Mutating a minibinder against an Anaeromyxobacter CBS domain protein

The target sequence, from an Anaeromyxobacter cyclic nucleotide-binding/CBS domain-containing protein, is: MKVKVQELMTRAVWTCRADDPMSVAARVMWEHDIGAVPVLGADEKIVGIVTDRDLCMSAYFTGEPLAAIPVEHAMSKVVFTIEPAHTVGEAEQLMRSKRVRRLPVVDAGKLVGMITLGDLARAAHTHKAVAASDVNAAFAAVVEPRRAPEAAAA

The starting design, a 90-residue minibinder, is: GLELISFDKERAIGIYERPLSDNIYIVVRAEFDGGNATIWLIYVVVLPDGRKRRKALKFEDEVRTFSDLERAVDEQLEENSELFRRFANQ

Modelled complex:
């Protein structure tokens, strides 16, 4: 029996807006003990994701307080998502191939949850359909050292 | 064009600089992963008293060659030209 994303996902998803100051994103991260916040556009569609590392780097590069910097300046606009009816195996493979630790779960254009590599790791103890070796492969891919591409120098 | 300042081989991160005018330059931090890059474009304005003001934008693009990196940076400078112009005039 294949486990579905909707069975493992966190349904209480905390978000911010692209034009919010980063201090709002930081508050969400603190209040809900999360390191990544999905960013919504005007139509409630996901337009990005912003992380605590993004906030840290933006503050470092600019020397500005988080309250003075919009979320959209540091959010990742390339967001990989998955649907609630997809299998956990499909989530694992997407995390592995795209080297991401978190996937927003989207149903009919609407953000309905979040599934993380940590969720998959925990599930490997309780579901026979979630193999620890598959979770390990996804983790290894995410942490694999990068290689210097030809683009590195002229 | 962009000048390579440093490259961290283990993390595949390059730091580059390019002057834009007498008092404005950019710093580019590019993290490479396969044929893609995550890029911080840092726009630096040097004030008459020597202080520096910085605005930083993060974006992602397909970058397989150094020419791709220069194109991606040029595109972001153009796309955000009004934002940078206003920042420079503050």
């Amino acid at each position: 029996m294949k486990v579905k994303v909707q069975e493992l996902m966190t349904r209480a998803v905390w978000t911010c807006r692209a034009d919010d100051p980063m201090s709002v994103a930081a508050r969400v991260m603190w209040e809900h003990d999360i390191g990544a916040v999905p960013v919504l556009g005007a139509d409630e569609k996901i337009v990005g994701i912003v992380t605590d590392r993004d906030l840290c780097m933006s503050a470092y590069f600019t020397g500005e307080p988080l309250a003075a910097i919009p979320v959209e300046h540091a959010m990742s606009k390339v967001v990989f998502t998955i649907e609630p009816a997809h299998t956990v195996g499909e989530a694992e493979q997407l995390m592995r191939s795209k080297r991401v630790r978190r996937l927003p779960v989207v149903d009919a254009g609407k953000l309905v949850g979040m599934i993380t590599l940590g969720d998959l790791a925990r599930a490997a103890h309780t579901h026979k359909a979630v193999a620890a070796s598959d979770v390990n492969a996804a983790f290894a891919a995410v942490v694999e050292p990068r290689r210097a591409p030809e683009a590195a120098a002229a | 064009g962009l000048e390579l300042i440093s490259f961290d081989k283990e993390r595949a991160i390059g730091i580059y600089e390019r002057p834009l005018s007498d008092n404005i330059y950019i710093v580019v931090r590019a993290e490479f992963d396969g044929g893609n890059a995550t890029i911080w474009l840092i726009y630096v304005v040097v004030l008459p008293d020597g202080r520096k003001r910085r605005k930083a934008l993060k974006f992602e693009d397909e970058v397989r060659t150094f020419s791709d990196l220069e194109r991606a940076v040029d595109e972001q400078l153009e796309e955000n030209s009004e934002l940078f112009r206003r920042f420079a005039n503050q």

The site has two main parts. A mostly helical patch, including target D54, F61, T62, H73, A74 and S76, meets the binder's third, fourth and fifth strands. The target's alanine-rich tail, R146 to A154, meets the binder's first three strands and helix. Every gain, loss or tie described here, like every structure, is computed rather than measured.

Mutations always refer to the binder. Each mutant is made from and compared with the current lead, initially the starting design.

E10->D with R64->E ranks about the same. Binder E64 makes a backbone hydrogen bond with target A151, while position 10 loses a faint contact with target R146. Neither loop mutation is kept.

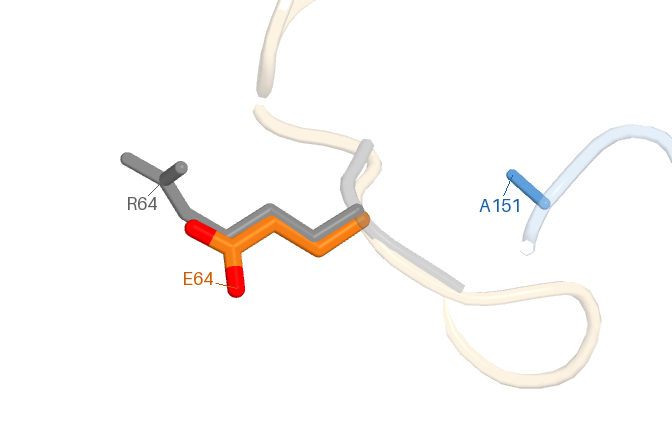
R64->E beside target A151, with the old side chain gray, the new one orange and the target blue. In every panel, a dashed line is a polar contact in that particular model; the discussion ignores those that don't recur across predictions.

A56->M is predicted to bind worse. On the fifth strand, alanine rests against target F61; methionine also reaches target S58, T62 and A74, but binder W40 loses contact with target S58. The larger side chain may crowd the tryptophan.

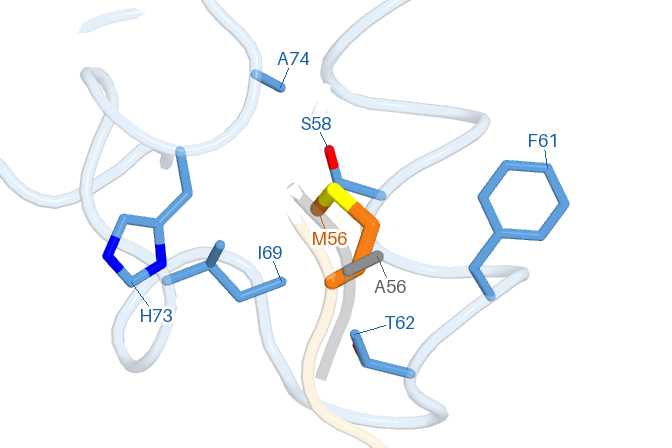
A56->M among target S58, F61, T62, I69, H73 and A74.

A56->G ranks far lower, and the binder cannot be placed reliably. Glycine removes the methyl group facing target F61 and may loosen the strand. Together, the two substitutions suggest a position sized for alanine.

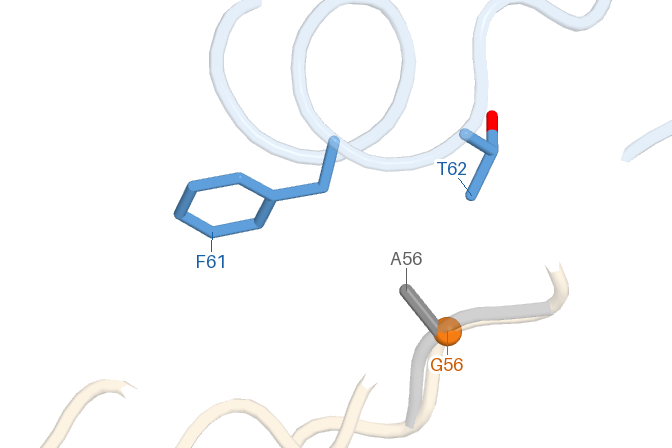
A56->G near target F61 and T62.

R54->L with R64->S ranks lower. The fifth-strand arginine lies against target F61 and T62, which leucine only grazes, while position 64 stays peripheral. Some tail contacts also disappear, so the cost could arise at either part of the site.

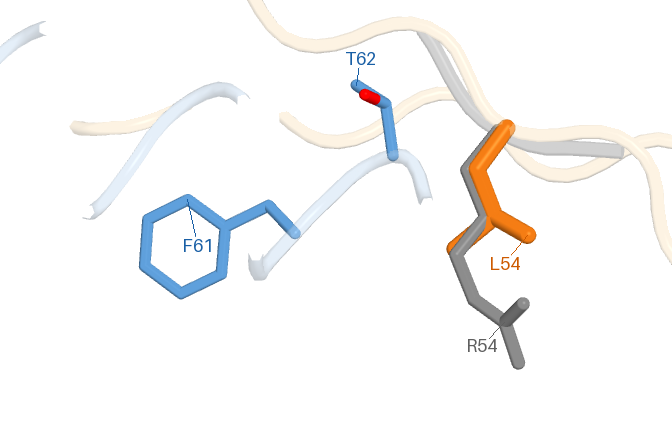
R54->L beside target F61 and T62.

D33->N with K58->N is predicted to bind far worse and yields no dependable complex. In the lead, binder D33 and K58 form salt bridges with target R99 and D54, respectively. Neutral asparagine can replace neither charge, a plausible cause, although the two effects cannot be separated.

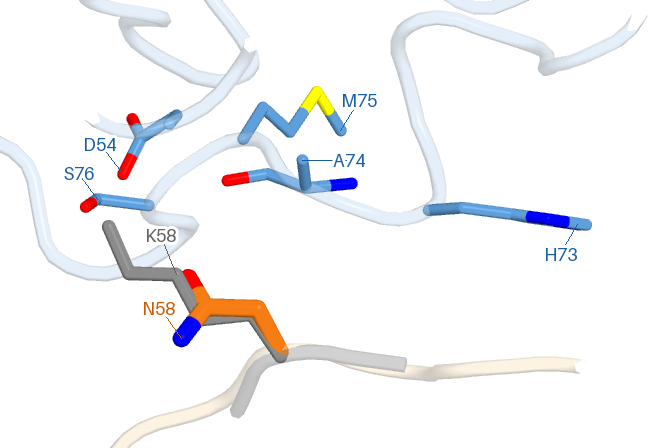
K58->N laid onto the lead's pose, near target D54, H73, A74, M75 and S76.

Y16->L with W40->M ranks far lower, again without a trustworthy placement. Leucine lacks the hydroxyl with which binder Y16 can hydrogen-bond to the backbone of target A152. Methionine lacks the broad ring that spans target M57, S58, F61 and A74 from the fourth strand. Either loss could matter.

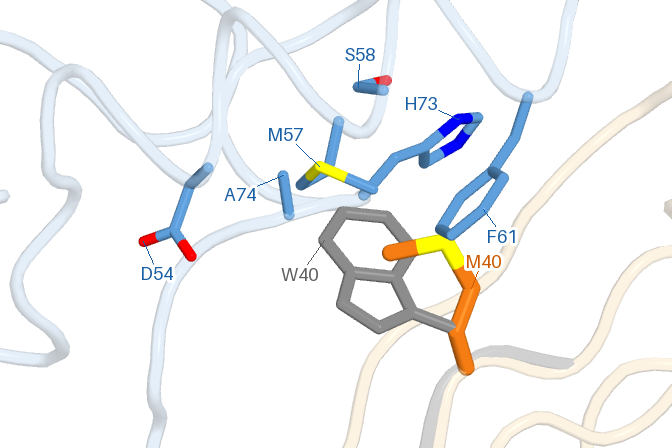
W40->M overlaid on the lead's pose, among target M57, S58, F61 and A74.

R64->L with F66->V is predicted to bind better. Leucine settles against target P149, where arginine only skimmed the tail, and at the start of the binder's helix, position 66 trades target A153 and A154 for A152. Binder R11 also gains a backbone hydrogen bond to target R146. Aliphatic side chains plausibly suit this nonpolar stretch, but the credit belongs to the pair, and this mutant becomes the current lead.

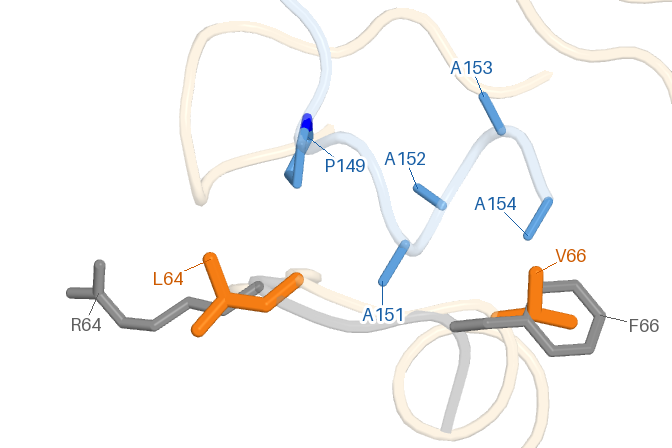
F66->V and R64->L along target P149 and A151 to A154.

K55->L ranks higher. Lysine on the fifth strand only brushes target T62 and H73, whereas leucine sits against the histidine, probably offering its ring a better nonpolar surface. L55 joins the current lead.

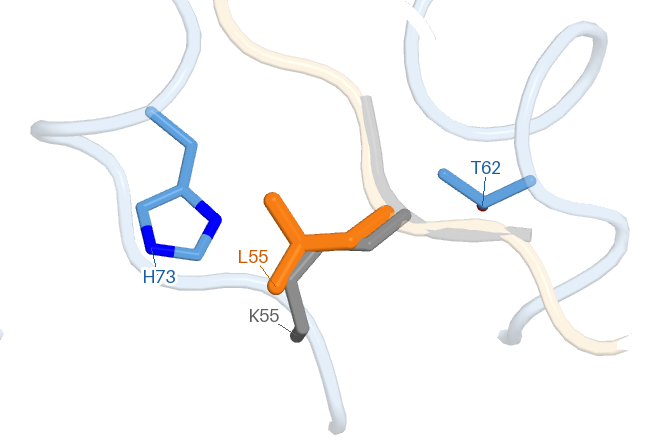
K55->L near target T62 and H73.

T65->S leaves the ranking essentially unchanged. Without threonine's methyl group, this loop residue has less contact with target A151, while binder D33 fits closer to target R99. The lead keeps threonine.

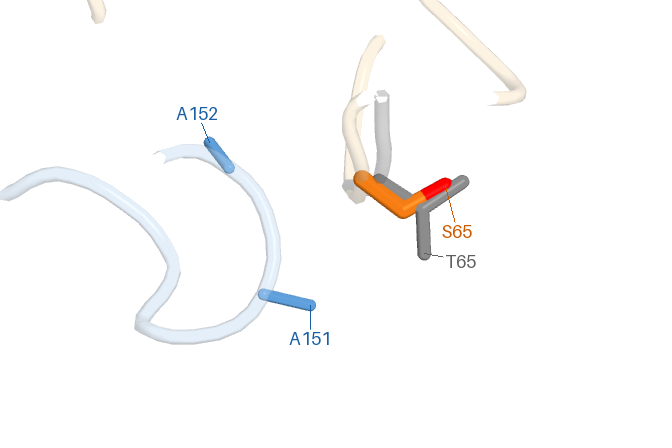
T65->S beside target A151 and A152.

E31->A with L83->I ranks level with the lead and is not kept. Third-strand position 31 still contacts target R146, and helix position 83 still just reaches target H73. A close approach of like charges, binder R29 and target R53, disappears without evident benefit.

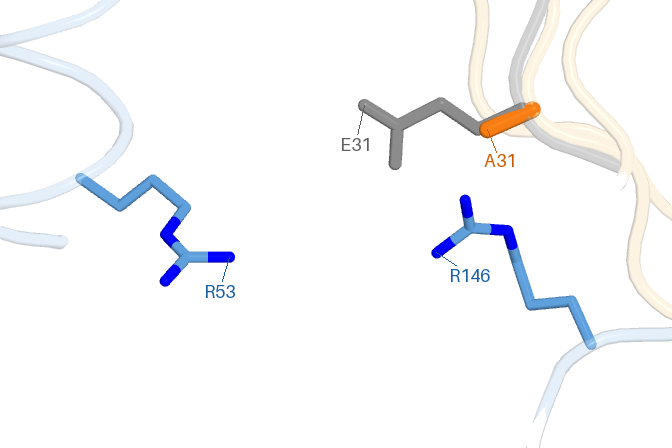
E31->A near target R53 and R146.

E31->L with T65->S is predicted to bind better, and both enter the current lead. Leucine keeps the contact with target R146, binder F32 gains a backbone hydrogen bond to that arginine, and binder L4 and F7 gain tail contacts. Since T65->S alone is neutral, leucine probably drives the gain, perhaps by supporting the arginine's aliphatic stem. Binder R29 again separates from target R53, but that also happens in the neutral alanine mutant.

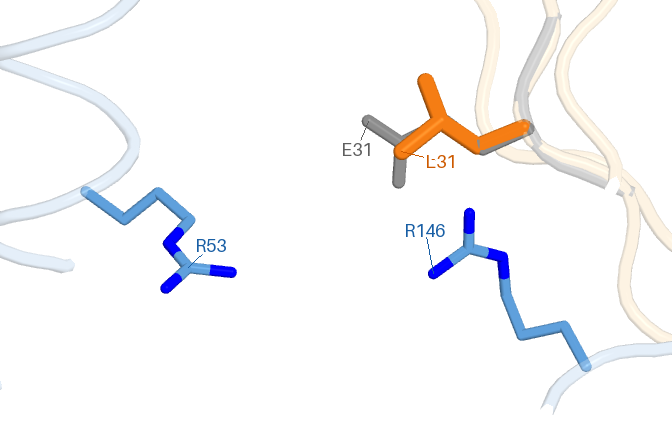
E31->L near target R53 and R146.

R54->E ranks lower. Arginine contacts target T62 in this lead, whereas glutamate scarcely reaches target F61 or T62. Shorter reach or reversed charge may be responsible, and a restored contact between binder A56 and target F61 does not compensate.

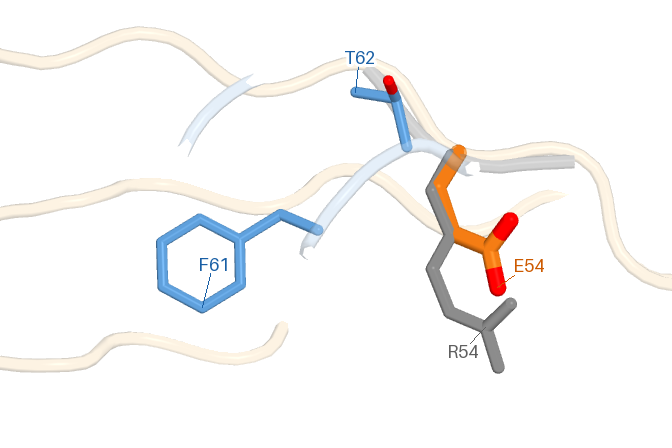
R54->E beside target F61 and T62.

R29->Y with K58->Y is predicted to bind worse. Third-strand position 29 still contacts target F61. Binder Y58 retains the backbone hydrogen bond with target H73 and lies along target A74 to S76, but loses the salt bridge to target D54 and hydrogen bonds to target A74 and S76. Aromatic contact seems a poor substitute for these polar interactions, though Y29 may contribute.

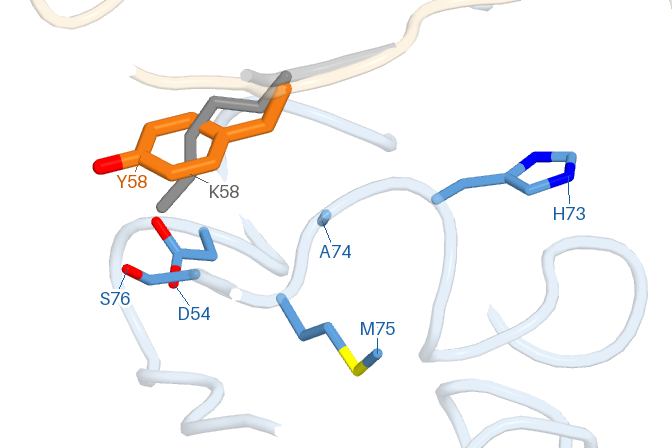
K58->Y among target D54, H73, A74, M75 and S76.

V66->Q makes little difference to the ranking. Glutamine loosens the contact with target A152, and binder L4, F7 and F32 lose tail interactions. The contacts do not explain why this costs so little. Valine stays.

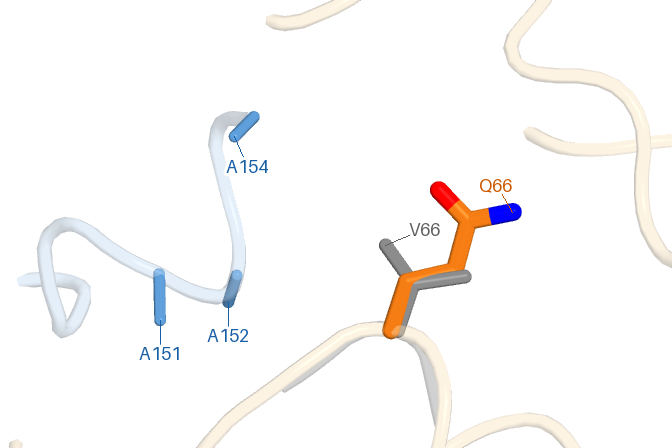
V66->Q near target A151, A152 and A154.

L64->P with V66->S ranks on a par with the lead and is set aside. Position 64, already marginal in this lead, remains so, and serine gives up target A152. This edge of the interface appears tolerant.

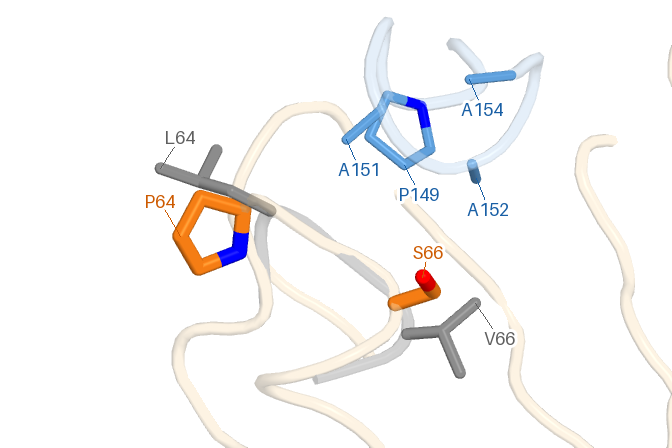
L64->P and V66->S along target P149, A151, A152 and A154.

R54->Q with L55->F ranks far lower. Glutamine exchanges contact with target T62 for a hydrogen bond to the backbone of target F61, phenylalanine still meets target H73, and binder F32 loses its bond to target R146. These modest changes do not explain so large a drop.

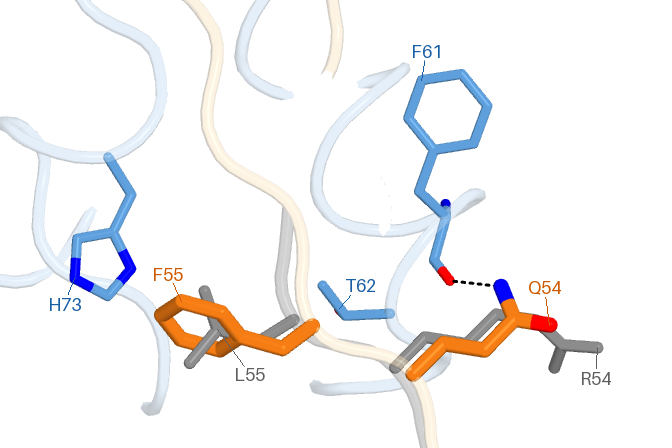
R54->Q and L55->F beside target F61, T62 and H73.

R54->V with V66->F is predicted to bind worse. Binder V54 contacts target F61 and T62, but F66 only skims the tail. Binder R29 loses target F61, and binder R11 and F32 lose their backbone hydrogen bonds to target R146. Neither mutation is isolated, although every mutant replacing R54 ranks lower.

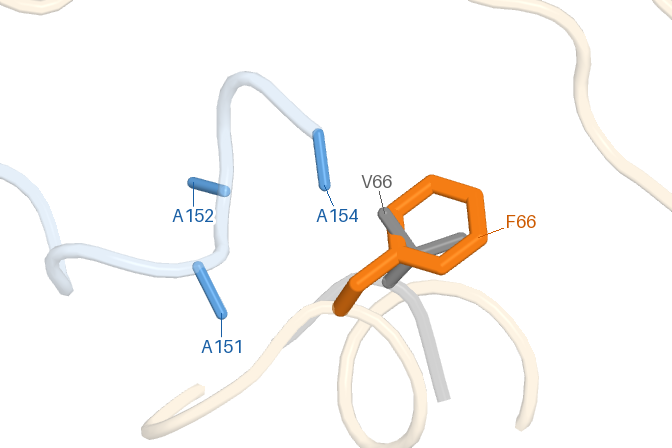
V66->F near target A151, A152 and A154.

The best design overall carries E31->L, K55->L, R64->L, T65->S and F66->V. It ranks far higher than the start, and its interface is modelled with confidence. Its sequence is: GLELISFDKERAIGIYERPLSDNIYIVVRALFDGGNATIWLIYVVVLPDGRKRRLALKFEDEVLSVSDLERAVDEQLEENSELFRRFANQ

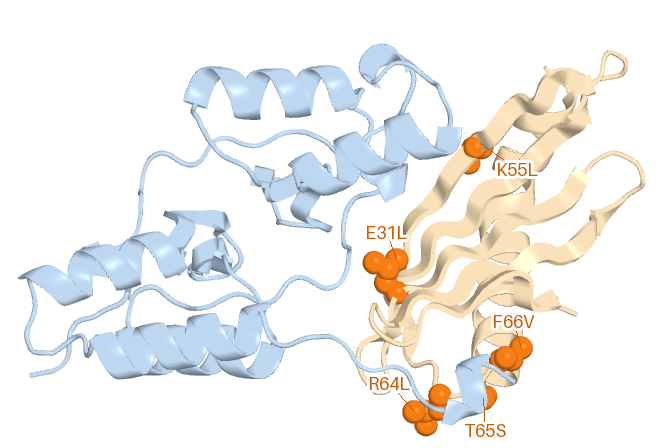
The final complex, with the target pale blue, the binder pale orange and side chains that differ from the start as orange spheres.

At the helical patch, the predictions favor a closely fitted nonpolar surface: binder W40, I42 and a small A56 around target F61, with L55 and L57 against target H73. They also favor a long arginine at binder position 54 and complementary charges, binder K58 for target D54 and binder D33 for target R99. The support for W40, K58 and D33 comes from contacts and double mutants only.

Along the tail, the predictions favor leucine at binder position 31 beside target R146, backbone hydrogen bonds to target R146 and R147, and binder F7, Y16 and F32 against the alanine-rich stretch. Binder L64 and V66 help as a pair, though both positions tolerate other residues. The changes to avoid are glycine or bulk at position 56, replacing R54, and giving up the salt bridges. Added contacts alone do not ensure better predicted binding.